User: The target is a DUF2188 domain-containing protein from Mesorhizobium: MPGDRFECLKEDSGNWMVWDHKGGAPAKLGGAELRGQDRHRAEIARDILRRIFRTNPDTTRSDPSDA

The starting antibody Fv, numbered sequentially along each chain, is: VH: QVQLVQSGAEVKKPGASVKVSCKASGYTFTLYDINWMRQAPGQGLEWMGWIHPMVGVTKYADKFQGRVTFTLDTSISTAYMELSRLRSDDTAVYYCARSVSPSSYGLAYWGQGTLVTVSS VL: DVVMTQSPLSLPVTLGQPASISCRSSQSLVDDDGDNYLHWYLQKPGQSPQLLIYKASNRFSGVPDRFSGSGSGTDFTLKISRVEAEDVGVYYCMQSYTVSSTFGQGTKLEIK

Modelled complex:
Amino acid sequence: MPGDRFECLKEDSGNWMVWDHKGGAPAKLGGAELRGQDRHRAEIARDILRRIFRTNPDTTRSDPSDA
Amino acid sequence: QVQLVQSGAEVKKPGASVKVSCKASGYTFTLYDINWMRQAPGQGLEWMGWIHPMVGVTKYADKFQGRVTFTLDTSISTAYMELSRLRSDDTAVYYCARSVSPSSYGLAYWGQGTLVTVSS
Amino acid sequence: DVVMTQSPLSLPVTLGQPASISCRSSQSLVDDDGDNYLHWYLQKPGQSPQLLIYKASNRFSGVPDRFSGSGSGTDFTLKISRVEAEDVGVYYCMQSYTVSSTFGQGTKLEIK
Repeated sequence: MPGDRFECLKEDSGNWMVWDHKGGAPAKLGGAELRGQDRHRAEIARDILRRIFRTNPDTTRSDPSDA
Repeated sequence: QVQLVQSGAEVKKPGASVKVSCKASGYTFTLYDINWMRQAPGQGLEWMGWIHPMVGVTKYADKFQGRVTFTLDTSISTAYMELSRLRSDDTAVYYCARSVSPSSYGLAYWGQGTLVTVSS
Repeated sequence: DVVMTQSPLSLPVTLGQPASISCRSSQSLVDDDGDNYLHWYLQKPGQSPQLLIYKASNRFSGVPDRFSGSGSGTDFTLKISRVEAEDVGVYYCMQSYTVSSTFGQGTKLEIK
């Protein structure tokens, strides 16, 4: 994948989201979709997700906090 | 002027629980994870896990899964580590630490350590 | 878990001479941006650990320039160009590439 599974995207509202390219949906962390976030929170969440999935890159699980 | 101040030393009996606090100051508490480590006398550093205040996600090292719980009180910028069902080999100095930056995970700022002694 | 192996475990050094500590990981620690999530710490006698080098080669604020880090992927080195008495202690490497961080066993540096 060019770059990464998880990407911060700016929404039309000016807020930020984290997209999960493997899942084809907004990423989830802690039971919630990562939409409508300030940029700082989106970047933090994306970086956490990247670290979580570095040992299990083939999983399609969208919310690792349930693991 | 980032500072992490831990609660004082504790003496416990086997089977008890201990809760160590880590009060943060000098930075925006919610932006950085808090990592917990321990060090038994004469031994190396052992990572126990982390908690991230902004997203509320925790990760525990497998060895401690089921015995350790990380919690927060963001109103006083304080993280807590609770270890249950203590054994004599849980005797160690426990540390909290914060990373250099939100995206760099080198542990730049360490608490002073909390000695927990477990003896019968 | 990623296993971190340090070598040597005991390092007696003559004051003023260079020292070198190796850290090897059981898997690569480099991300797609070329960043290596390997960090070096010193624990001086009776003190909390202190960060020396983060992301393999970045010297943390206040760390003397006689400390340097190098390496990529699985093989990393910490070098001290001229050992001073204050450098005595135990040196640890740590990976943060995965969500479950791990430390090396430590290298005890002593002045002989």

All structures and binding effects discussed here are computed predictions, not experimental findings.

For the first trial, say whether VH D33E hurts or helps binding to the target.

Reply: It is predicted to help. Both aspartate and glutamate form a salt bridge with target R51, so the longer side chain may simply reach the arginine more comfortably. Elsewhere, VL S96 loses a backbone hydrogen bond to R51, and VL D33 comes near the like charge of target D4. VH E33 is carried forward in the running best.

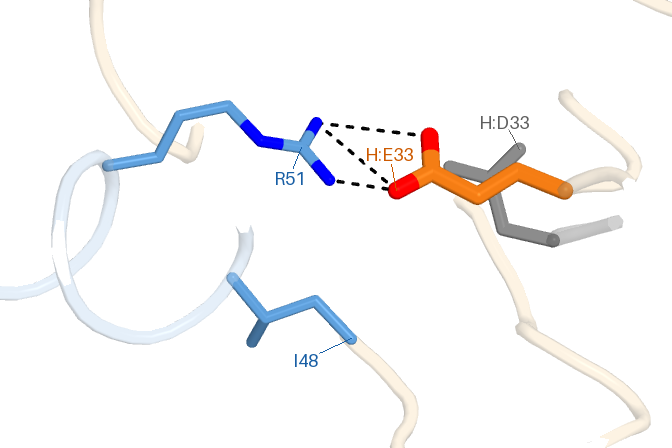
VH D33E beside target I48 and R51, with the old side chain gray, the new one orange and target residues blue. Throughout, dashed lines are the polar contacts of just the one model drawn; only those that persist from model to model count as bonds in the text.

User: How would VH E33W with VH M54Q change the interaction?

Reply: It would be expected to weaken it greatly. In the running best, VH E33 pairs with target R51, while VH M54 lies against target R41 and I44. The variant cannot be placed reliably, but exchanging a salt bridge for a bulky, uncharged ring is a plausible cost.

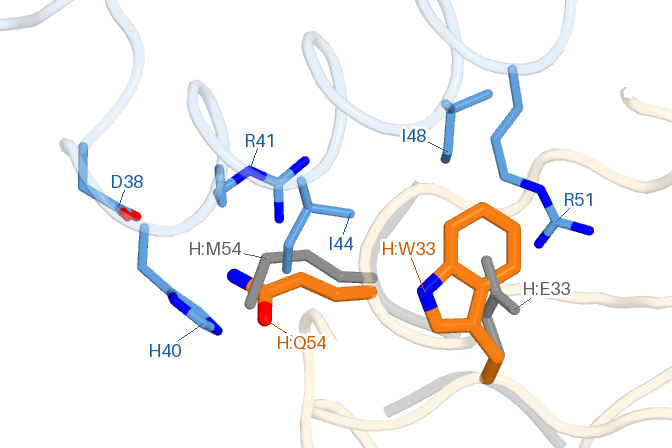
VH M54Q and E33W, with target R41, I44, I48 and R51.

User: Is VH M54E alone an improvement over the running best?

Reply: No, it is predicted to be on par, so methionine stays. Glutamate still rests against target R41 and I44, and trades the backbone hydrogen bond to R41 for a salt bridge. It also approaches the negative target D38, which may cancel the benefit.

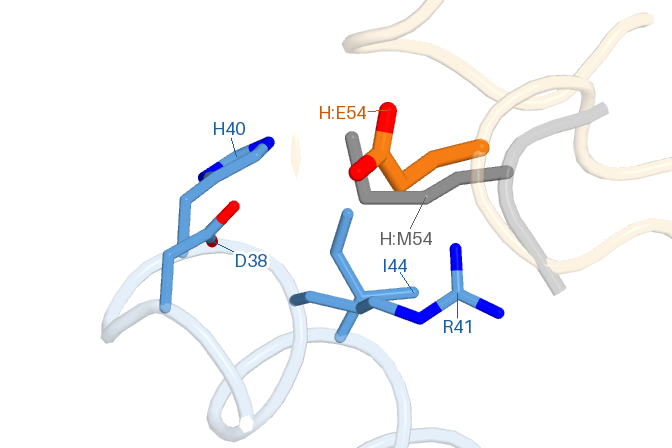
VH M54E among target D38, H40, R41 and I44.

User: Does VH E33W with VL D33L hurt or help?

Reply: It hurts predicted binding badly. Leucine removes the VL charge near target D4, while tryptophan removes the acid paired with target R51. No dependable pose emerges, though the large setback in both trials containing VH E33W points toward that change.

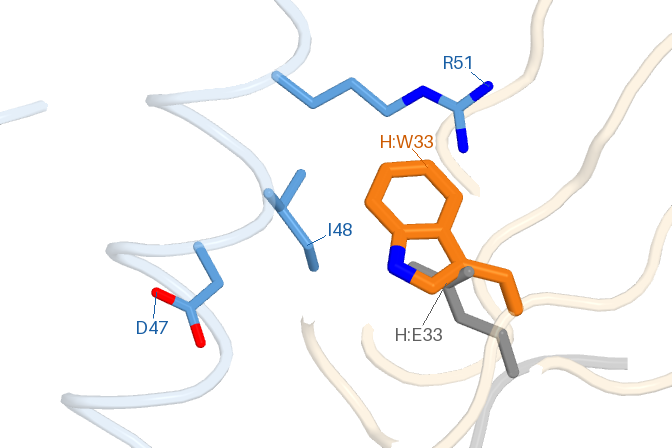
VH E33W near target D47, I48 and R51.

User: What would VH Y105L plus VL D31N do to the interaction?

Reply: The prediction is that they would weaken it. Leucine keeps the tyrosine's contact with target R51, but asparagine only grazes target R54, where VL D31 makes a salt bridge. VL V99 also loses its backbone hydrogen bond with R51. The missing charge pair is a likely contributor, though the changes are not separated.

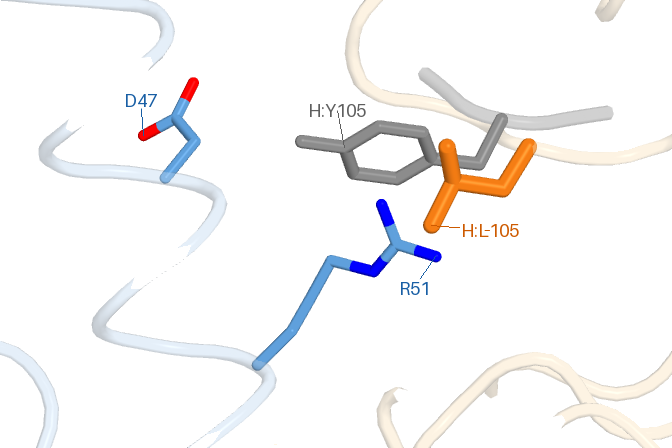
VH Y105L with target D47 and R51.

User: Is the variant with VH S103G and VL D31L an improvement?

Reply: No, it is a predicted step backward. VH S103 has only a marginal contact with target D47 to lose, whereas VL D31 has its salt bridge to target R54. The variant's placement is uncertain, but the result again fits a preference for an acid at VL 31.

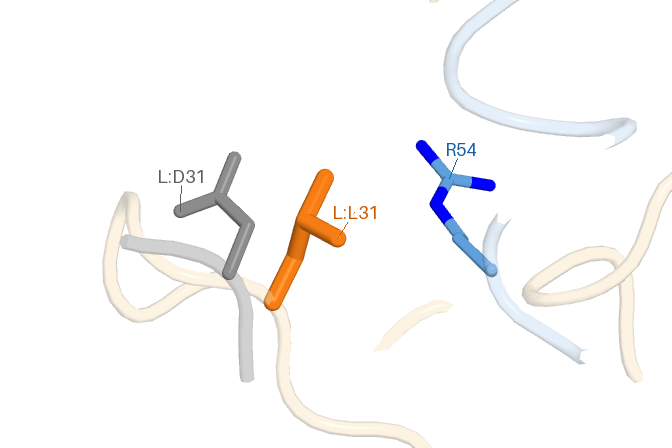
VL D31L beside target R54.

User: Say whether VH Y105I with VL Y97L hurts or helps.

Reply: It hurts, as modelled. VH Y105 leans against target R51, while isoleucine finds no lasting contact. VL L97 preserves both the packing and the backbone hydrogen bond with target R54. That suggests the VH change is the costlier one, despite new hydrogen bonds from VH S103 and S104 to target D47 and R51, respectively.

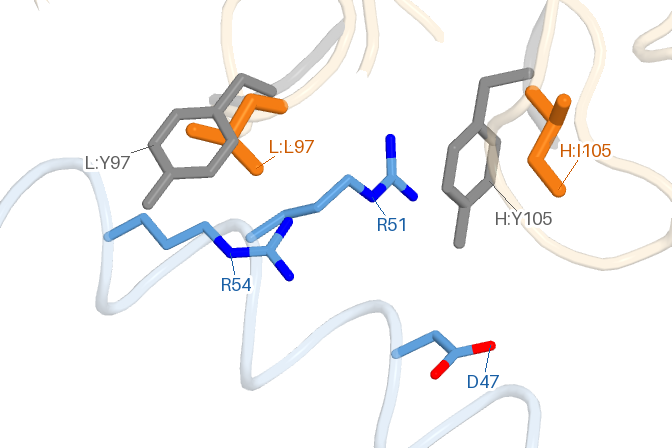
VL Y97L and VH Y105I, with target D47, R51 and R54.

User: How would VH M54G together with VH V55F change binding?

Reply: They are predicted to strengthen it. VH V55 touches only target I44, whereas phenylalanine spreads across target L29, L34, R41, I44, A45 and I48, a largely hydrophobic patch where loop meets helix. Glycine gives up the methionine's packing but keeps the backbone hydrogen bond to R41. The ring probably fills this patch better, and glycine may give it room, though neither change is isolated. Both join the running best.

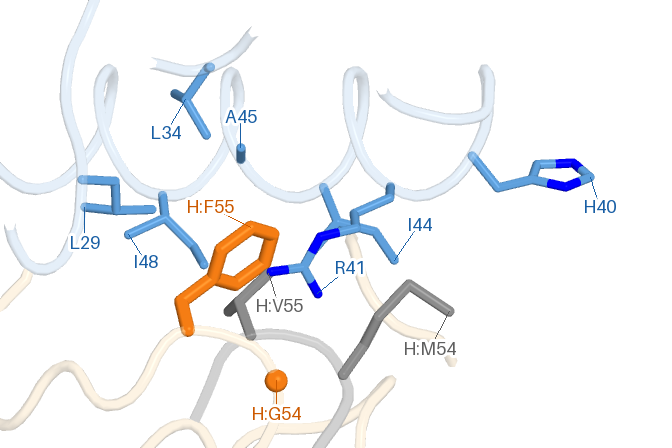
VH V55F and M54G, with target L29, L34, R41, I44, A45 and I48.

User: Does VH V57S improve on that running best?

Reply: No, predicted binding falls. Both residues contact target L29, so the contacts alone do not explain it. A small, polar serine is presumably a poorer partner for leucine than the hydrophobic valine is.

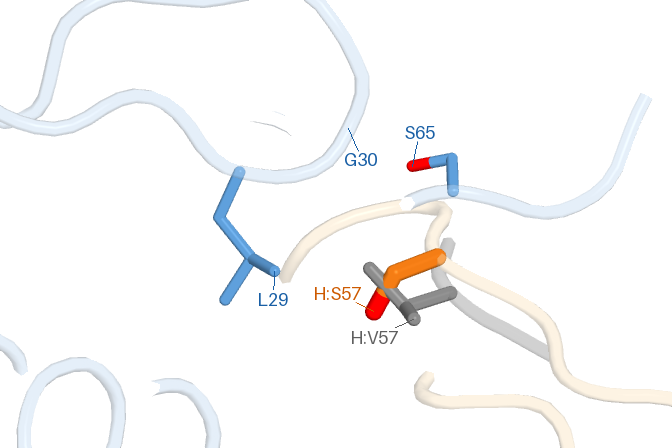
VH V57S near target L29 and G30.

User: Do VL F60A and VL Y97F together hurt or help?

Reply: Neither, according to the prediction, and they are not kept. VL 60 makes no persistent target contact as either residue. VL F97 retains the packing and backbone hydrogen bond with target R54, suggesting that the tyrosine's hydroxyl is dispensable.

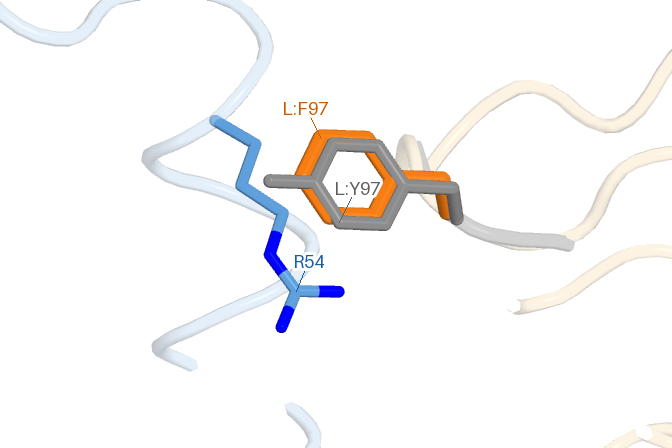
VL Y97F beside target R54.

User: How would VH E33N with VH P102W affect the interaction?

Reply: It would weaken it sharply in the model. Asparagine hardly reaches target R51, and the salt bridge disappears. Tryptophan keeps the proline's contact with target I44 and adds target H40, while VL S96 and T98 gain backbone hydrogen bonds to R51. These additions apparently cannot replace the charge pair, although the tryptophan may carry a cost of its own.

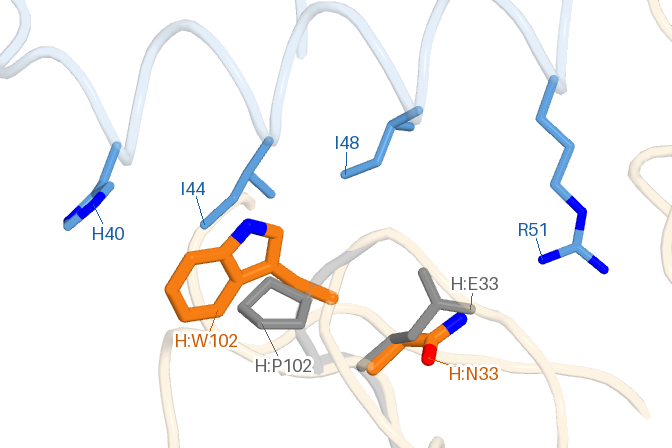
VH P102W and E33N, with target H40, I44, I48 and R51.

User: Is VH H52F with VL V99D an improvement over the running best?

Reply: No, predicted binding is about level, so neither is adopted. Phenylalanine keeps the histidine's contact with target I48 and adds I44. Aspartate retains the valine's backbone hydrogen bond to target R51 and its packing with R51 and I52, and adds hydrogen bonds to target T55. The cost of partly burying a charge might offset these gains.

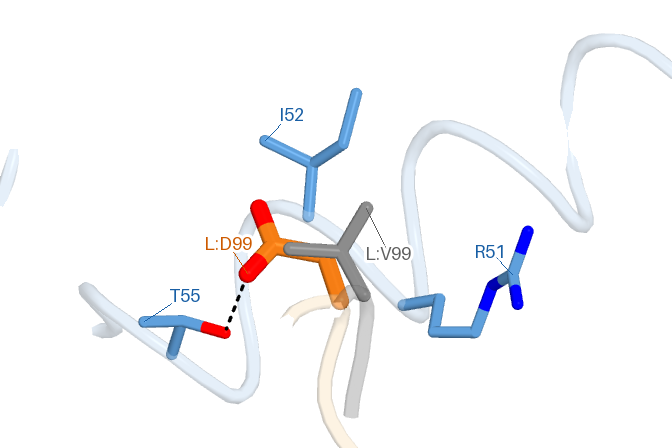
VL V99D among target R51, I52 and T55.

User: Say whether VL Y37Q with VL Y97Q hurts or helps.

Reply: Neither is expected, and the running best stands. VL 37 loses a faint contact with target R54. VL Q97 keeps the tyrosine's packing and backbone hydrogen bond there and adds another hydrogen bond, while VL D32 gains salt bridges to target R50 and R54. The contacts do not explain why this brings no net gain.

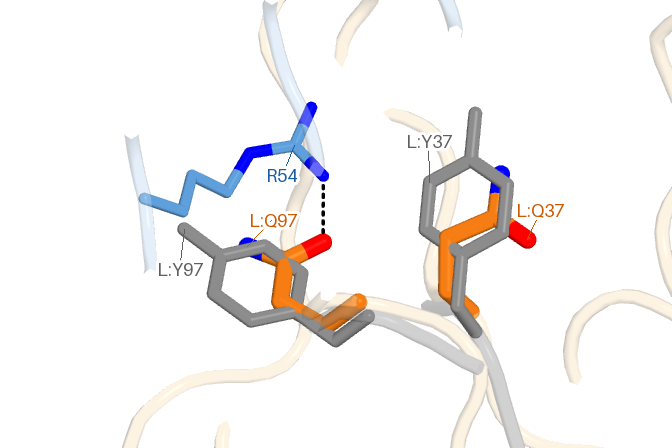
VL Y97Q and Y37Q around target R54.

User: What would VH F55G plus VL Y97A do to binding?

Reply: They would be expected to weaken it. Glycine abandons the phenylalanine's broad patch and merely brushes target I48, while alanine keeps little contact with target R54. The antibody shifts, losing the VH G54 hydrogen bond to target R41 and the VH V57 contact with target L29. Either shortened side chain could contribute.

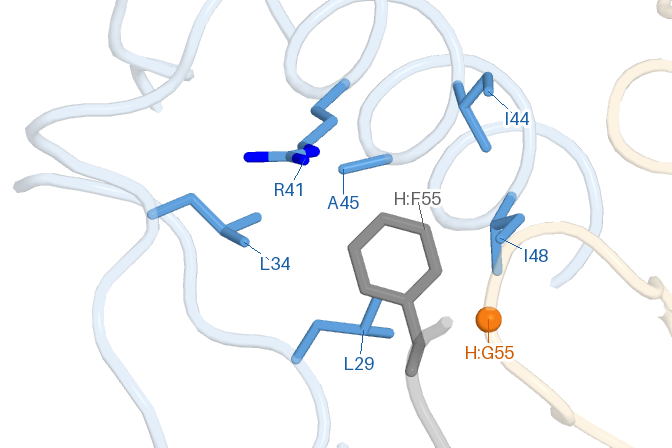
VH F55G with target L29, L34, R41, I44, A45 and I48.

User: Is the variant with VH E33K and VH F55W an improvement?

Reply: No, it is a large predicted step backward. The antibody adopts a different pose, with tryptophan against target W19, P26 and R35, away from the phenylalanine's patch, and lysine just skimming target H21. In the original pose, lysine would face target R51 in place of an acid, so repulsion is a reasonable explanation, though the larger ring may also fit poorly.

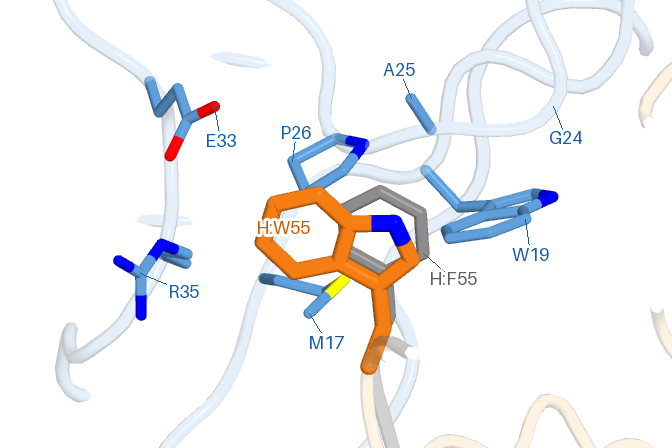
VH F55W, with the old binder laid onto the new pose, near target W19, P26 and R35.

User: Does VL D33P hurt or help?

Reply: Neither, in the prediction, so aspartate stays. It has only a glancing contact with target R50, and proline has no consistent contact. This position appears peripheral to the interface.

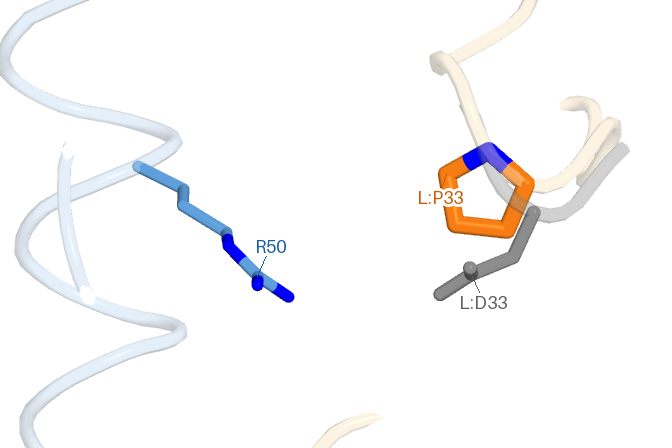
VL D33P near target R50.

User: How would VH L31D with VL V99A change the interaction?

Reply: They are predicted to strengthen it, and both are kept. VH L31 scarcely meets target I44, whereas aspartate hydrogen-bonds to target H40. Alanine preserves the valine's backbone hydrogen bond to target R51 and its packing with R51 and I52, and VH H52 regains contact with I44. Replacing an underused hydrophobic residue with a polar partner may explain the gain, but the changes are only seen together.

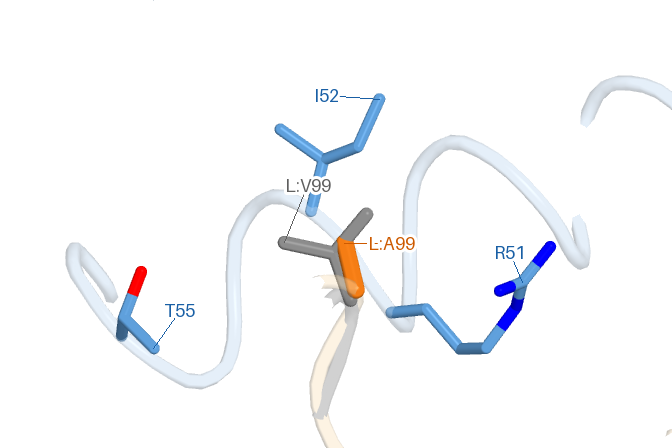
VL V99A beside target R51, I52 and T55.

User: Which design is the best overall?

Reply: It is the one carrying VH L31D, D33E, M54G and V55F with VL V99A: VH: QVQLVQSGAEVKKPGASVKVSCKASGYTFTDYEINWMRQAPGQGLEWMGWIHPGFGVTKYADKFQGRVTFTLDTSISTAYMELSRLRSDDTAVYYCARSVSPSSYGLAYWGQGTLVTVSS VL: DVVMTQSPLSLPVTLGQPASISCRSSQSLVDDDGDNYLHWYLQKPGQSPQLLIYKASNRFSGVPDRFSGSGSGTDFTLKISRVEAEDVGVYYCMQSYTASSTFGQGTKLEIK

Its predicted binding is far better than that of the start, with moderate confidence in the modelled interface.

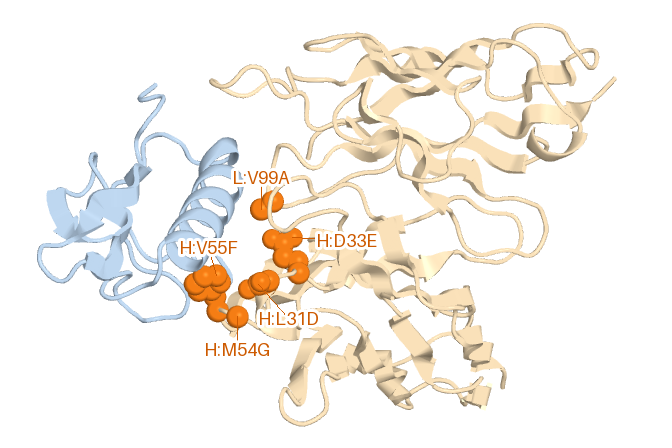
The whole final complex, with the target pale blue, the binder pale orange and side chains that differ from the start as orange spheres.

User: What does this target want from a binder?

Reply: The predictions favor acids facing the target's helical arginines R51 and R54. The clearest case is VH 33, opposite R51, where glutamate outranks aspartate and every variant without an acid fares far worse, though each also carries another change. Aspartate at VL 31, opposite R54, is favored on similarly paired evidence.

They also favor hydrophobic cover over target L29, I44, A45 and I48, using phenylalanine at VH 55 alongside glycine at VH 54, and valine rather than serine at VH 57. Tyrosine at VH 105 appears to suit target R51, and the best design offers target H40 an aspartate at VH 31.

Positions that hydrogen-bond through the backbone seem more tolerant. Tyrosine, phenylalanine and glutamine at VL 97 all appear in comparably ranked designs, and VL 99 holds its bond to target R51 as valine, aspartate or alanine.

The predictions argue against neutralizing either key acid, putting a positive charge at VH 33, or stripping VH 55 and VL 97 of their bulk together. Extra polar contacts alone do not ensure better predicted binding, as with an acid at VH 54 that reaches target R41 but also sits near target D38.